# A nanobody against a Pocillopora Apple domain protein

The target is an Apple domain-containing protein from the coral Pocillopora, and the sequence used here may be just one domain of it.

Target sequence: MFYWFFFLDQCRILAFPSTLFFVGERLINHTIANISVIDRELCEYRCYLLHNCVSVNFYFGQNGAEAHNCELNNSTSKEHERDLVKAASYAYHGTNVRAIAYQCQFFGV

The binder is a nanobody of 113 residues. Both chains are numbered sequentially, without an antibody numbering scheme.

Starting nanobody: DVQLQASGGGSVQAGGSLRLSCVASQNILNLNGMGWYRQVPGSQRERVALIDGPYIKYAGSVEGRFTISRDNAKNSIYLQMNNLKPEDSAVYYCRAAFSGSYWGQGTQVTVSS

Predicted complex (target, then binder):
Amino acid sequence: MFYWFFFLDQCRILAFPSTLFFVGERLINHTIANISVIDRELCEYRCYLLHNCVSVNFYFGQNGAEAHNCELNNSTSKEHERDLVKAASYAYHGTNVRAIAYQCQFFGV
Amino acid sequence: DVQLQASGGGSVQAGGSLRLSCVASQNILNLNGMGWYRQVPGSQRERVALIDGPYIKYAGSVEGRFTISRDNAKNSIYLQMNNLKPEDSAVYYCRAAFSGSYWGQGTQVTVSS
């Protein structure tokens, strides 16, 4: 049962199921990029665009104008359970992709 | 910093159309998405439409009636609003992400019965 879009672009399929959406938690020590996005769903989209990204941490707190509200991770809570920590105003969203998703460039960029 | 200038609001009868414009102070290809939000006095701002590269999303209440678009050469996004209803009356805001989140000043849309 999914509340999120599957992002299908350039041969990569990355699914963020609702069963792996954890409010009040954040995966630490595996972040490979920290960016600002306009909405939480775009954090997941940006993860799709980044080769090794398989989960995200999104900051939804009152200071949403702070820089870098979207952390892109190269690991999941299943692989590193001890690194999933409580963090107020964060939401973790993982995938079932175990470590590496292959990306096929559709238009050669 | 990103400066956003929204325009194109006005008054129109129900069933009518308006087109909103938002000009960014820098190349919109460098931004992490842009969008339109609206606010009725006493309520929180609600998302209307988002655009980021090929990704476009609408609020359910406007889908099929509103179209977001982008002109990279003019550093602008647009919101074409067709078949307007009185419940679409609000102040409309343009938003962008970059080093943080940035908002334009609002433009009033008023739809009369």
């Amino acid at each position: 049962m999914f509340y999120w879009f599957f992002f299908l672009d350039q041969c990569r399929i990355l699914a963020f199921p609702s069963t792996l959406f954890f409010v009040g938690e954040r995966l630490i020590n595996h972040t490979i990029a920290n960016i600002s996005v306009i909405d939480r769903e775009l954090c997941e989209y940006r993860c799709y665009l980044l080769h090794n990204c398989v989960s995200v941490n999104f900051y939804f707190g009152q200071n949403g104008a702070e820089a870098h509200n979207c952390e892109l991770n190269n690991s999941t809570s299943k692989e590193h359970e001890r690194d999933l920590v409580k963090a107020a105003s964060y939401a973790y969203h993982g995938t079932n992709v175990r470590a590496i998703a292959y990306q096929c460039q559709f238009f050669g960029v | 910093d990103v400066q956003l200038q929204a325009s194109g609001g006005g008054s129109v009868q129900a069933g009518g159309s308006l087109r909103l414009s938002c000009v960014a102070s820098q190349n919109i290809l460098n931004l992490n998405g842009m969008g339109w939000y609206r606010q009725v006095p006493g309520s929180q701002r609600e998302r209307v439409a988002l655009i980021d590269g090929p990704y476009i999303k609408y609020a359910g209440s406007v889908e099929g009636r509103f179209t977001i678009s982008r002109d990279n050469a003019k550093n602008s996004i647009y919101l074409q609003m067709n078949n307007l209803k009185p419940e679409d009356s609000a102040v409309y805001y343009c938003r962008a992400a970059f080093s943080g989140s940035y908002w334009g000043q609002g433009t009033q849309v008023t739809v009369s019965s």

The site on the target has three parts: a strand and loop running from Ile35 to Asp39, a helical face carrying Glu41, Leu42, Tyr45 and Arg46, and a second loop around Gly64 to Asn69. At the start, the nanobody's CDR2 lies against the helix, while CDR3 reaches both loops. Every structure and binding outcome described here is a computational prediction, not a measurement.

Each mutant is built on the current lead and compared with it, beginning with the starting nanobody.

## The helical face and the residues opposite it

The first mutant combines Leu31→Ile in CDR1 with Tyr55→Gln in CDR2 and is predicted to bind worse. Leu31 only grazes the target's Arg46, whereas Tyr55 hydrogen-bonds to the target's Glu41 and rests against its Leu42. Glutamine keeps a polar tip but gives up the ring, so lost nonpolar contact is a plausible cause. However, the mutant has no reliable modelled placement, and the two substitutions cannot be separated.

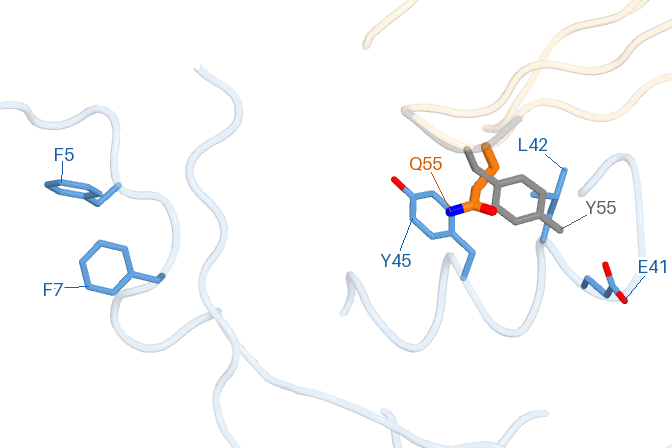
Tyr55→Gln near the target's Glu41, Leu42 and Tyr45, with the old side chain in gray, the new one in orange and target residues in blue. In every panel, a dashed line is a polar contact in that particular model; the text counts only contacts that most of the models share.

With Gly33→Ala and Asp52→Ser, predicted binding is far worse. Gly33 lightly touches the target's Ile38 and Arg46. Asp52 sits against the target's Leu42 and forms a salt bridge with Arg46, which neutral serine cannot do. Alanine may also crowd position 33, but no dependable pose emerges to test either idea.

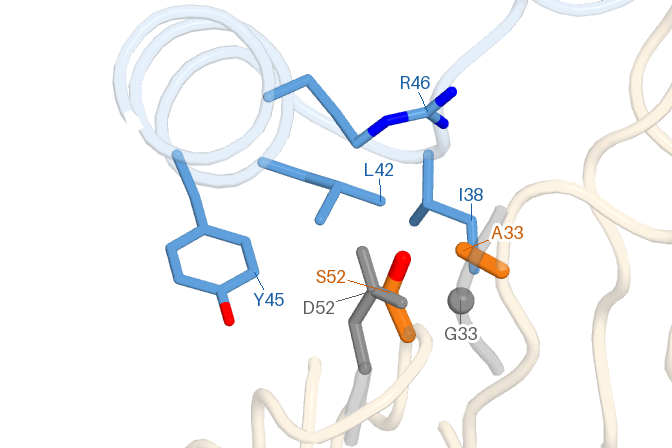
Asp52→Ser and Gly33→Ala with the target's Ile38, Leu42, Tyr45 and Arg46.

Asp52→Tyr on its own is predicted to bind worse. An aromatic ring could in principle lie against the target's Leu42 or Arg46, yet the complex becomes uncertain. This single substitution shows that Asp52 matters, probably through its charge, its compact size or both.

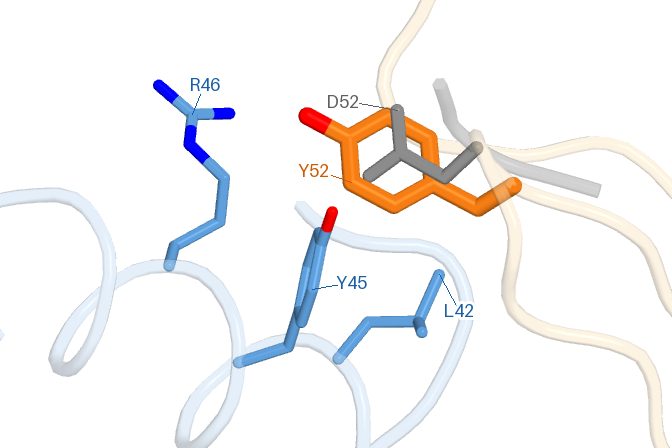
Asp52→Tyr beside the target's Leu42, Tyr45 and Arg46.

Asp52→Leu is expected to bind far worse, again without a trustworthy pose. Leucine is much nearer aspartate in shape and might seem a natural partner for the target's Leu42. The result suggests that nonpolar contact cannot replace a negative charge next to Arg46.

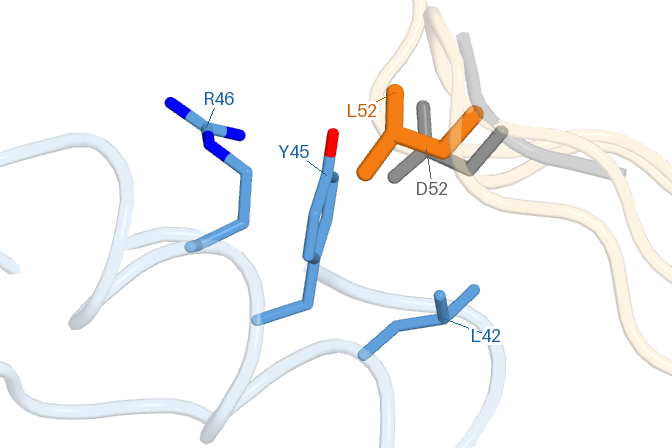
Asp52→Leu beside the target's Leu42, Tyr45 and Arg46.

Pairing Gly35→Leu with Leu50→Phe gives a mutant predicted to bind worse. In the current lead, Gly35 just reaches the target's Ile38, and Leu50 lies against Ile38 and Asp39. Both substitutions add bulk near the same target side chain, so crowding is a reasonable guess, though the new arrangement is too uncertain to inspect.

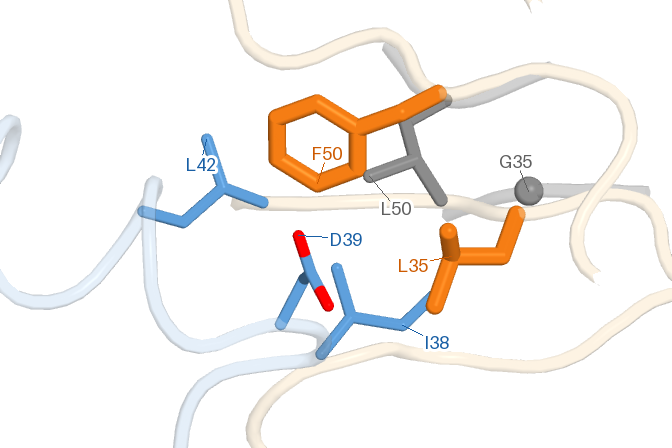
Leu50→Phe and Gly35→Leu, laid onto the earlier design's pose, with the target's Ile38, Asp39 and Leu42.

## Contacts around Glu41 and Ser36

Tyr55→Ile leaves predicted binding about the same. Isoleucine gives up the hydrogen bond to the target's Glu41 but keeps contact with Leu42 and also meets Tyr45. Elsewhere, the nanobody's Arg95 loses its hydrogen bond to the backbone of the target's Ile38. Nonpolar surface therefore seems able to serve at position 55 without a hydroxyl. With no gain, the starting nanobody remains the current lead.

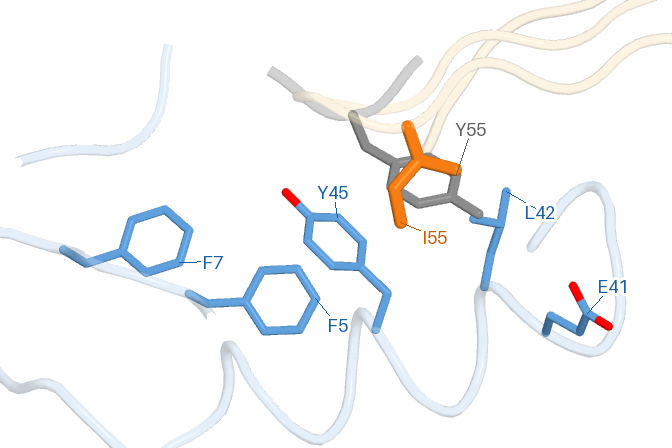
Tyr55→Ile near the target's Glu41, Leu42 and Tyr45.

The mutant carrying Tyr55→Asn and Phe98→Thr is predicted to bind far worse and cannot be placed with confidence. Small, polar asparagine would cover the target's Leu42 poorly compared with tyrosine or isoleucine. Phe98 hydrogen-bonds to the target's Ser36 through its backbone, a bond threonine could also make unless it reshapes CDR3. Either substitution could be responsible.

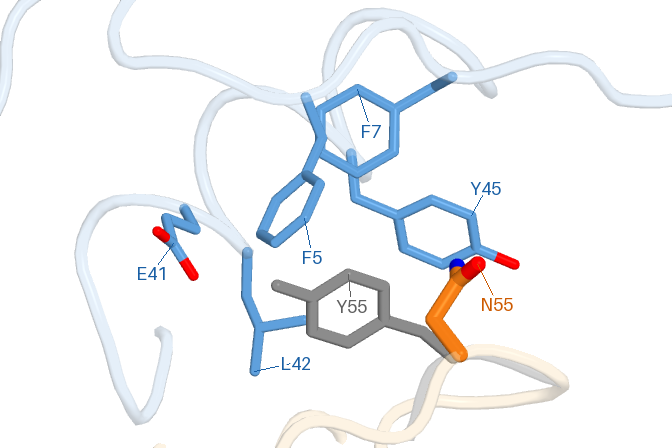
Tyr55→Asn, laid onto the earlier design's pose, near the target's Glu41, Leu42 and Tyr45.

For Asn32→Tyr with Leu50→Gly, the prediction is far worse binding. Asn32 hydrogen-bonds to the backbone of the target's Ser36, and the much longer tyrosine is unlikely to reproduce that geometry. Glycine removes the side chain that meets the target's Ile38 and Asp39. Both losses are plausible causes, and there is no convincing pose to distinguish them.

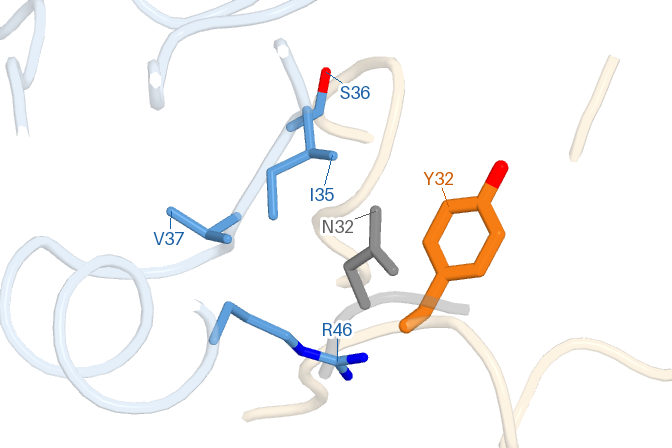
Asn32→Tyr, laid onto the earlier design's pose, with the target's Ile35, Ser36, Val37 and Arg46.

Lys57→Arg together with Gly100→Ser is predicted to bind better. Arg57 keeps the salt bridge that lysine makes with the target's Glu41, though not its close packing. Gly100 skims the target's Ser36 and Ala65 to Ala67, while Ser100 has no consistent contact.

The wider interface shifts too. The nanobody's Asn32 gains contact with the target's Val37 and a hydrogen bond to Arg46, and framework Arg47 adds a salt bridge to Glu41. In exchange, the nanobody's Leu50 leaves Asp39, Pro54 leaves Tyr45, and Arg95 loses its bond to the Ile38 backbone. The benefit may come from this reseating, so neither substitution can take the credit alone. Both enter the current lead.

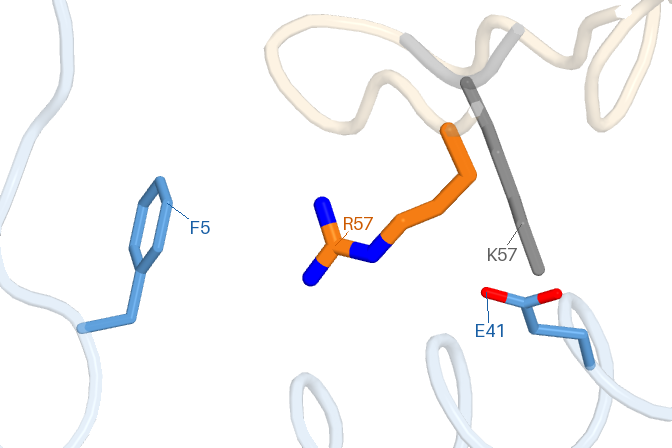
Lys57→Arg with the target's Glu41 and Phe5.

## The CDR1 edge and CDR3

Adding Leu31→Phe and Ser101→Pro yields a mutant predicted to bind better. Where Leu31 only brushes the target's Arg46, Phe31 hydrogen-bonds to it through the backbone. Ser101 has no stable contact in the current lead, but Pro101 settles against the target's Ala65. The nanobody's Arg95 now bonds to the backbones of the target's Ile38 and Gly64, and the Ser99 backbone bonds to Ser36, although Phe98 loses contact with that serine. Proline restricts backbone motion and may hold CDR3 in a useful shape, but its share of the gain is not isolated. This pair is carried forward.

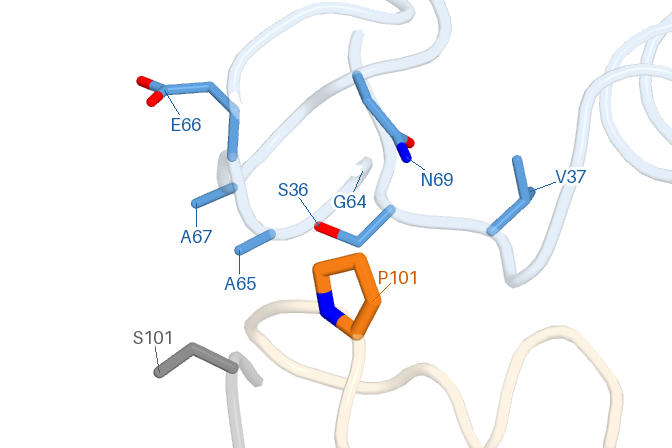
Ser101→Pro, with the old binder laid onto the new pose, near the target's Val37 and its Gly64 to Ala67 loop.

Leu29→Ser in CDR1 is also expected to bind better. Neither side chain makes lasting contact with the target, and the contact gained is elsewhere, between the nanobody's Pro101 and the target's Glu66. The contacts do little to explain this result, though an indirect effect on the shape of CDR1 is possible. Ser29 joins the current lead.

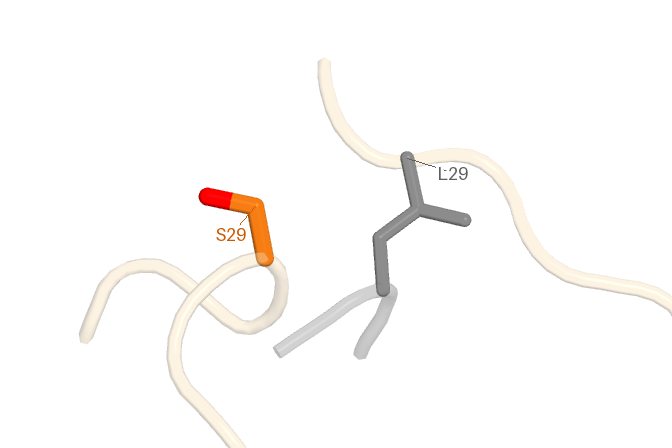
Leu29→Ser, with no target residue close enough to be drawn.

Ala96→Leu in CDR3 makes predicted binding far worse. Both residues only graze the target's Ile38. The nanobody's Tyr37 gains contact with Ile38, but Arg95 loses its bonds to the Ile38 and Gly64 backbones, and Ser99 loses its bond to Ser36. The larger side chain apparently disturbs the position of CDR3. A residue can matter greatly while hardly touching the target.

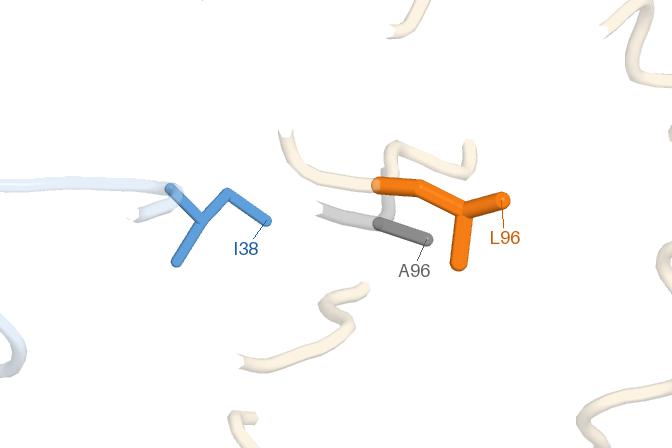
Ala96→Leu near the target's Ile38.

The Pro101→Ile mutant is predicted to bind worse. Proline lies against the target's Ala65 and Glu66, whereas isoleucine meets Val37 and Ala65. The nanobody's Ser100 also loses a contact it has by now formed with the target's Ala67. Since isoleucine offers ample nonpolar surface, proline's advantage probably lies in its shape or rigidity.

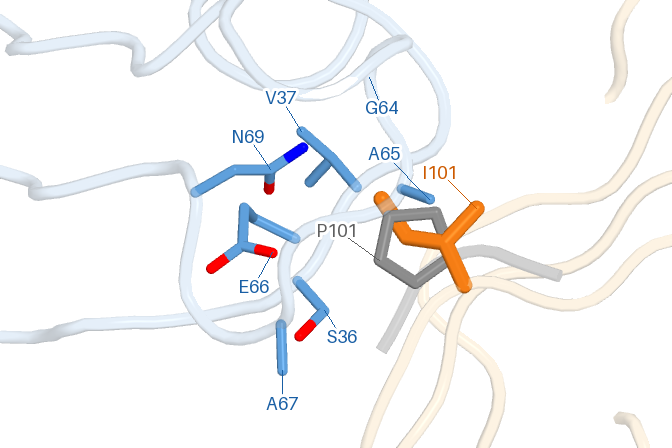
Pro101→Ile near the target's Val37, Ala65, Glu66 and Ala67.

## The centre of the site, around Ile38

Gly35→Phe with Asp52→Asn is predicted to bind far worse, and its placement is unreliable. Asparagine is nearly the shape of Asp52, which now touches the target's Leu42 and Tyr45, but lacks the charge for the Arg46 salt bridge. Phenylalanine puts a ring where glycine just reaches the target's Ile38. The outcome fits both a need for charge at 52 and a lack of room at 35, without proving either.

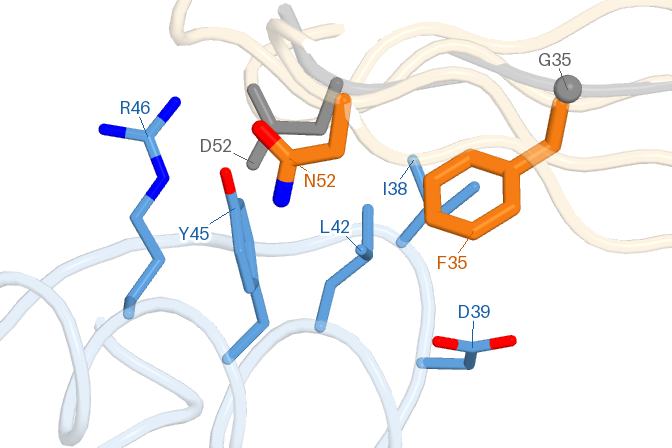
Asp52→Asn and Gly35→Phe, laid onto the earlier design's pose, with the target's Ile38, Leu42, Tyr45 and Arg46.

Combining Gly33→Leu with Ala97→Trp also gives far worse predicted binding. Gly33 lies lightly against the target's Ile38, Leu42 and Arg46, and Ala97 fits against its Ser36, Val37 and Ile38. Large side chains at these close approaches would probably hold the proteins apart, though no credible pose shows which is at fault.

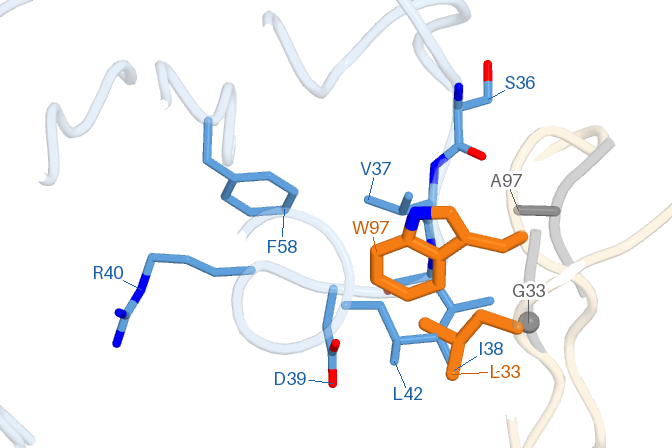
Ala97→Trp and Gly33→Leu, laid onto the earlier design's pose, with the target's Ser36, Val37, Ile38 and Leu42.

Ala96→Trp is expected to bind far worse. Alanine's faint contact with the target's Ile38 gives way to a complex that cannot be modelled reliably. Together with the leucine result, this suggests that position 96 has little tolerance for bulk.

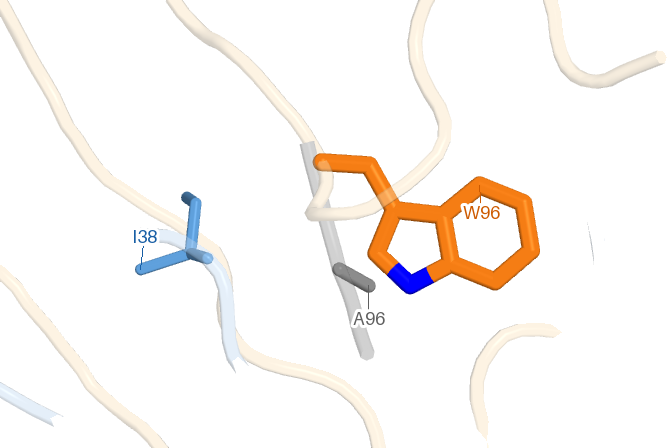
Ala96→Trp near the target's Ile38.

## What this target wants from a binder

The best design carries Leu29→Ser, Leu31→Phe, Lys57→Arg, Gly100→Ser and Ser101→Pro. It is predicted to bind far better than the starting nanobody, although its modelled interface is only moderately confident.

Final nanobody: DVQLQASGGGSVQAGGSLRLSCVASQNISNFNGMGWYRQVPGSQRERVALIDGPYIRYAGSVEGRFTISRDNAKNSIYLQMNNLKPEDSAVYYCRAAFSSPYWGQGTQVTVSS

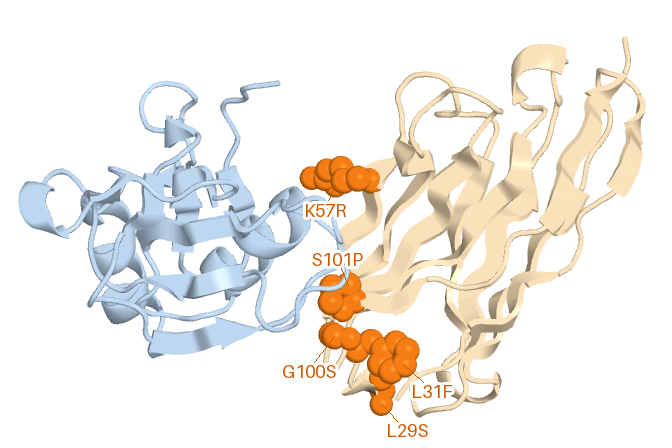
The final complex, with the target in pale blue, the binder in pale orange and the side chains that differ from the start as orange spheres.

On the helix, the predictions favor complementary charges around a nonpolar patch. The nanobody's Asp52 pairs with the target's Arg46, which Asn32 and the Phe31 backbone also engage. Its Arg47 and Arg57 meet the target's Glu41, with Arg47 also reaching Asp39. Leu50 and Tyr55 cover the target's Leu42, and isoleucine serves about as well at 55 in the starting design.

Along the loops, the predictions favor hydrogen bonds and a close fit. The nanobody's Arg95 links the backbones of the target's Ile38 and Gly64, Asn32 and Ser99 hold its Ser36, and Pro101 rests on its Ala65 and Glu66. Away from the contacts, serine is preferred to leucine at nanobody position 29.

The clearest things to avoid are replacing the nanobody's Asp52, enlarging Ala96 and trading Pro101 for isoleucine. Evidence from paired substitutions is less certain, but it argues for keeping positions 33, 35 and 97 small, retaining Asn32 and Leu50, and avoiding polar amides at 55.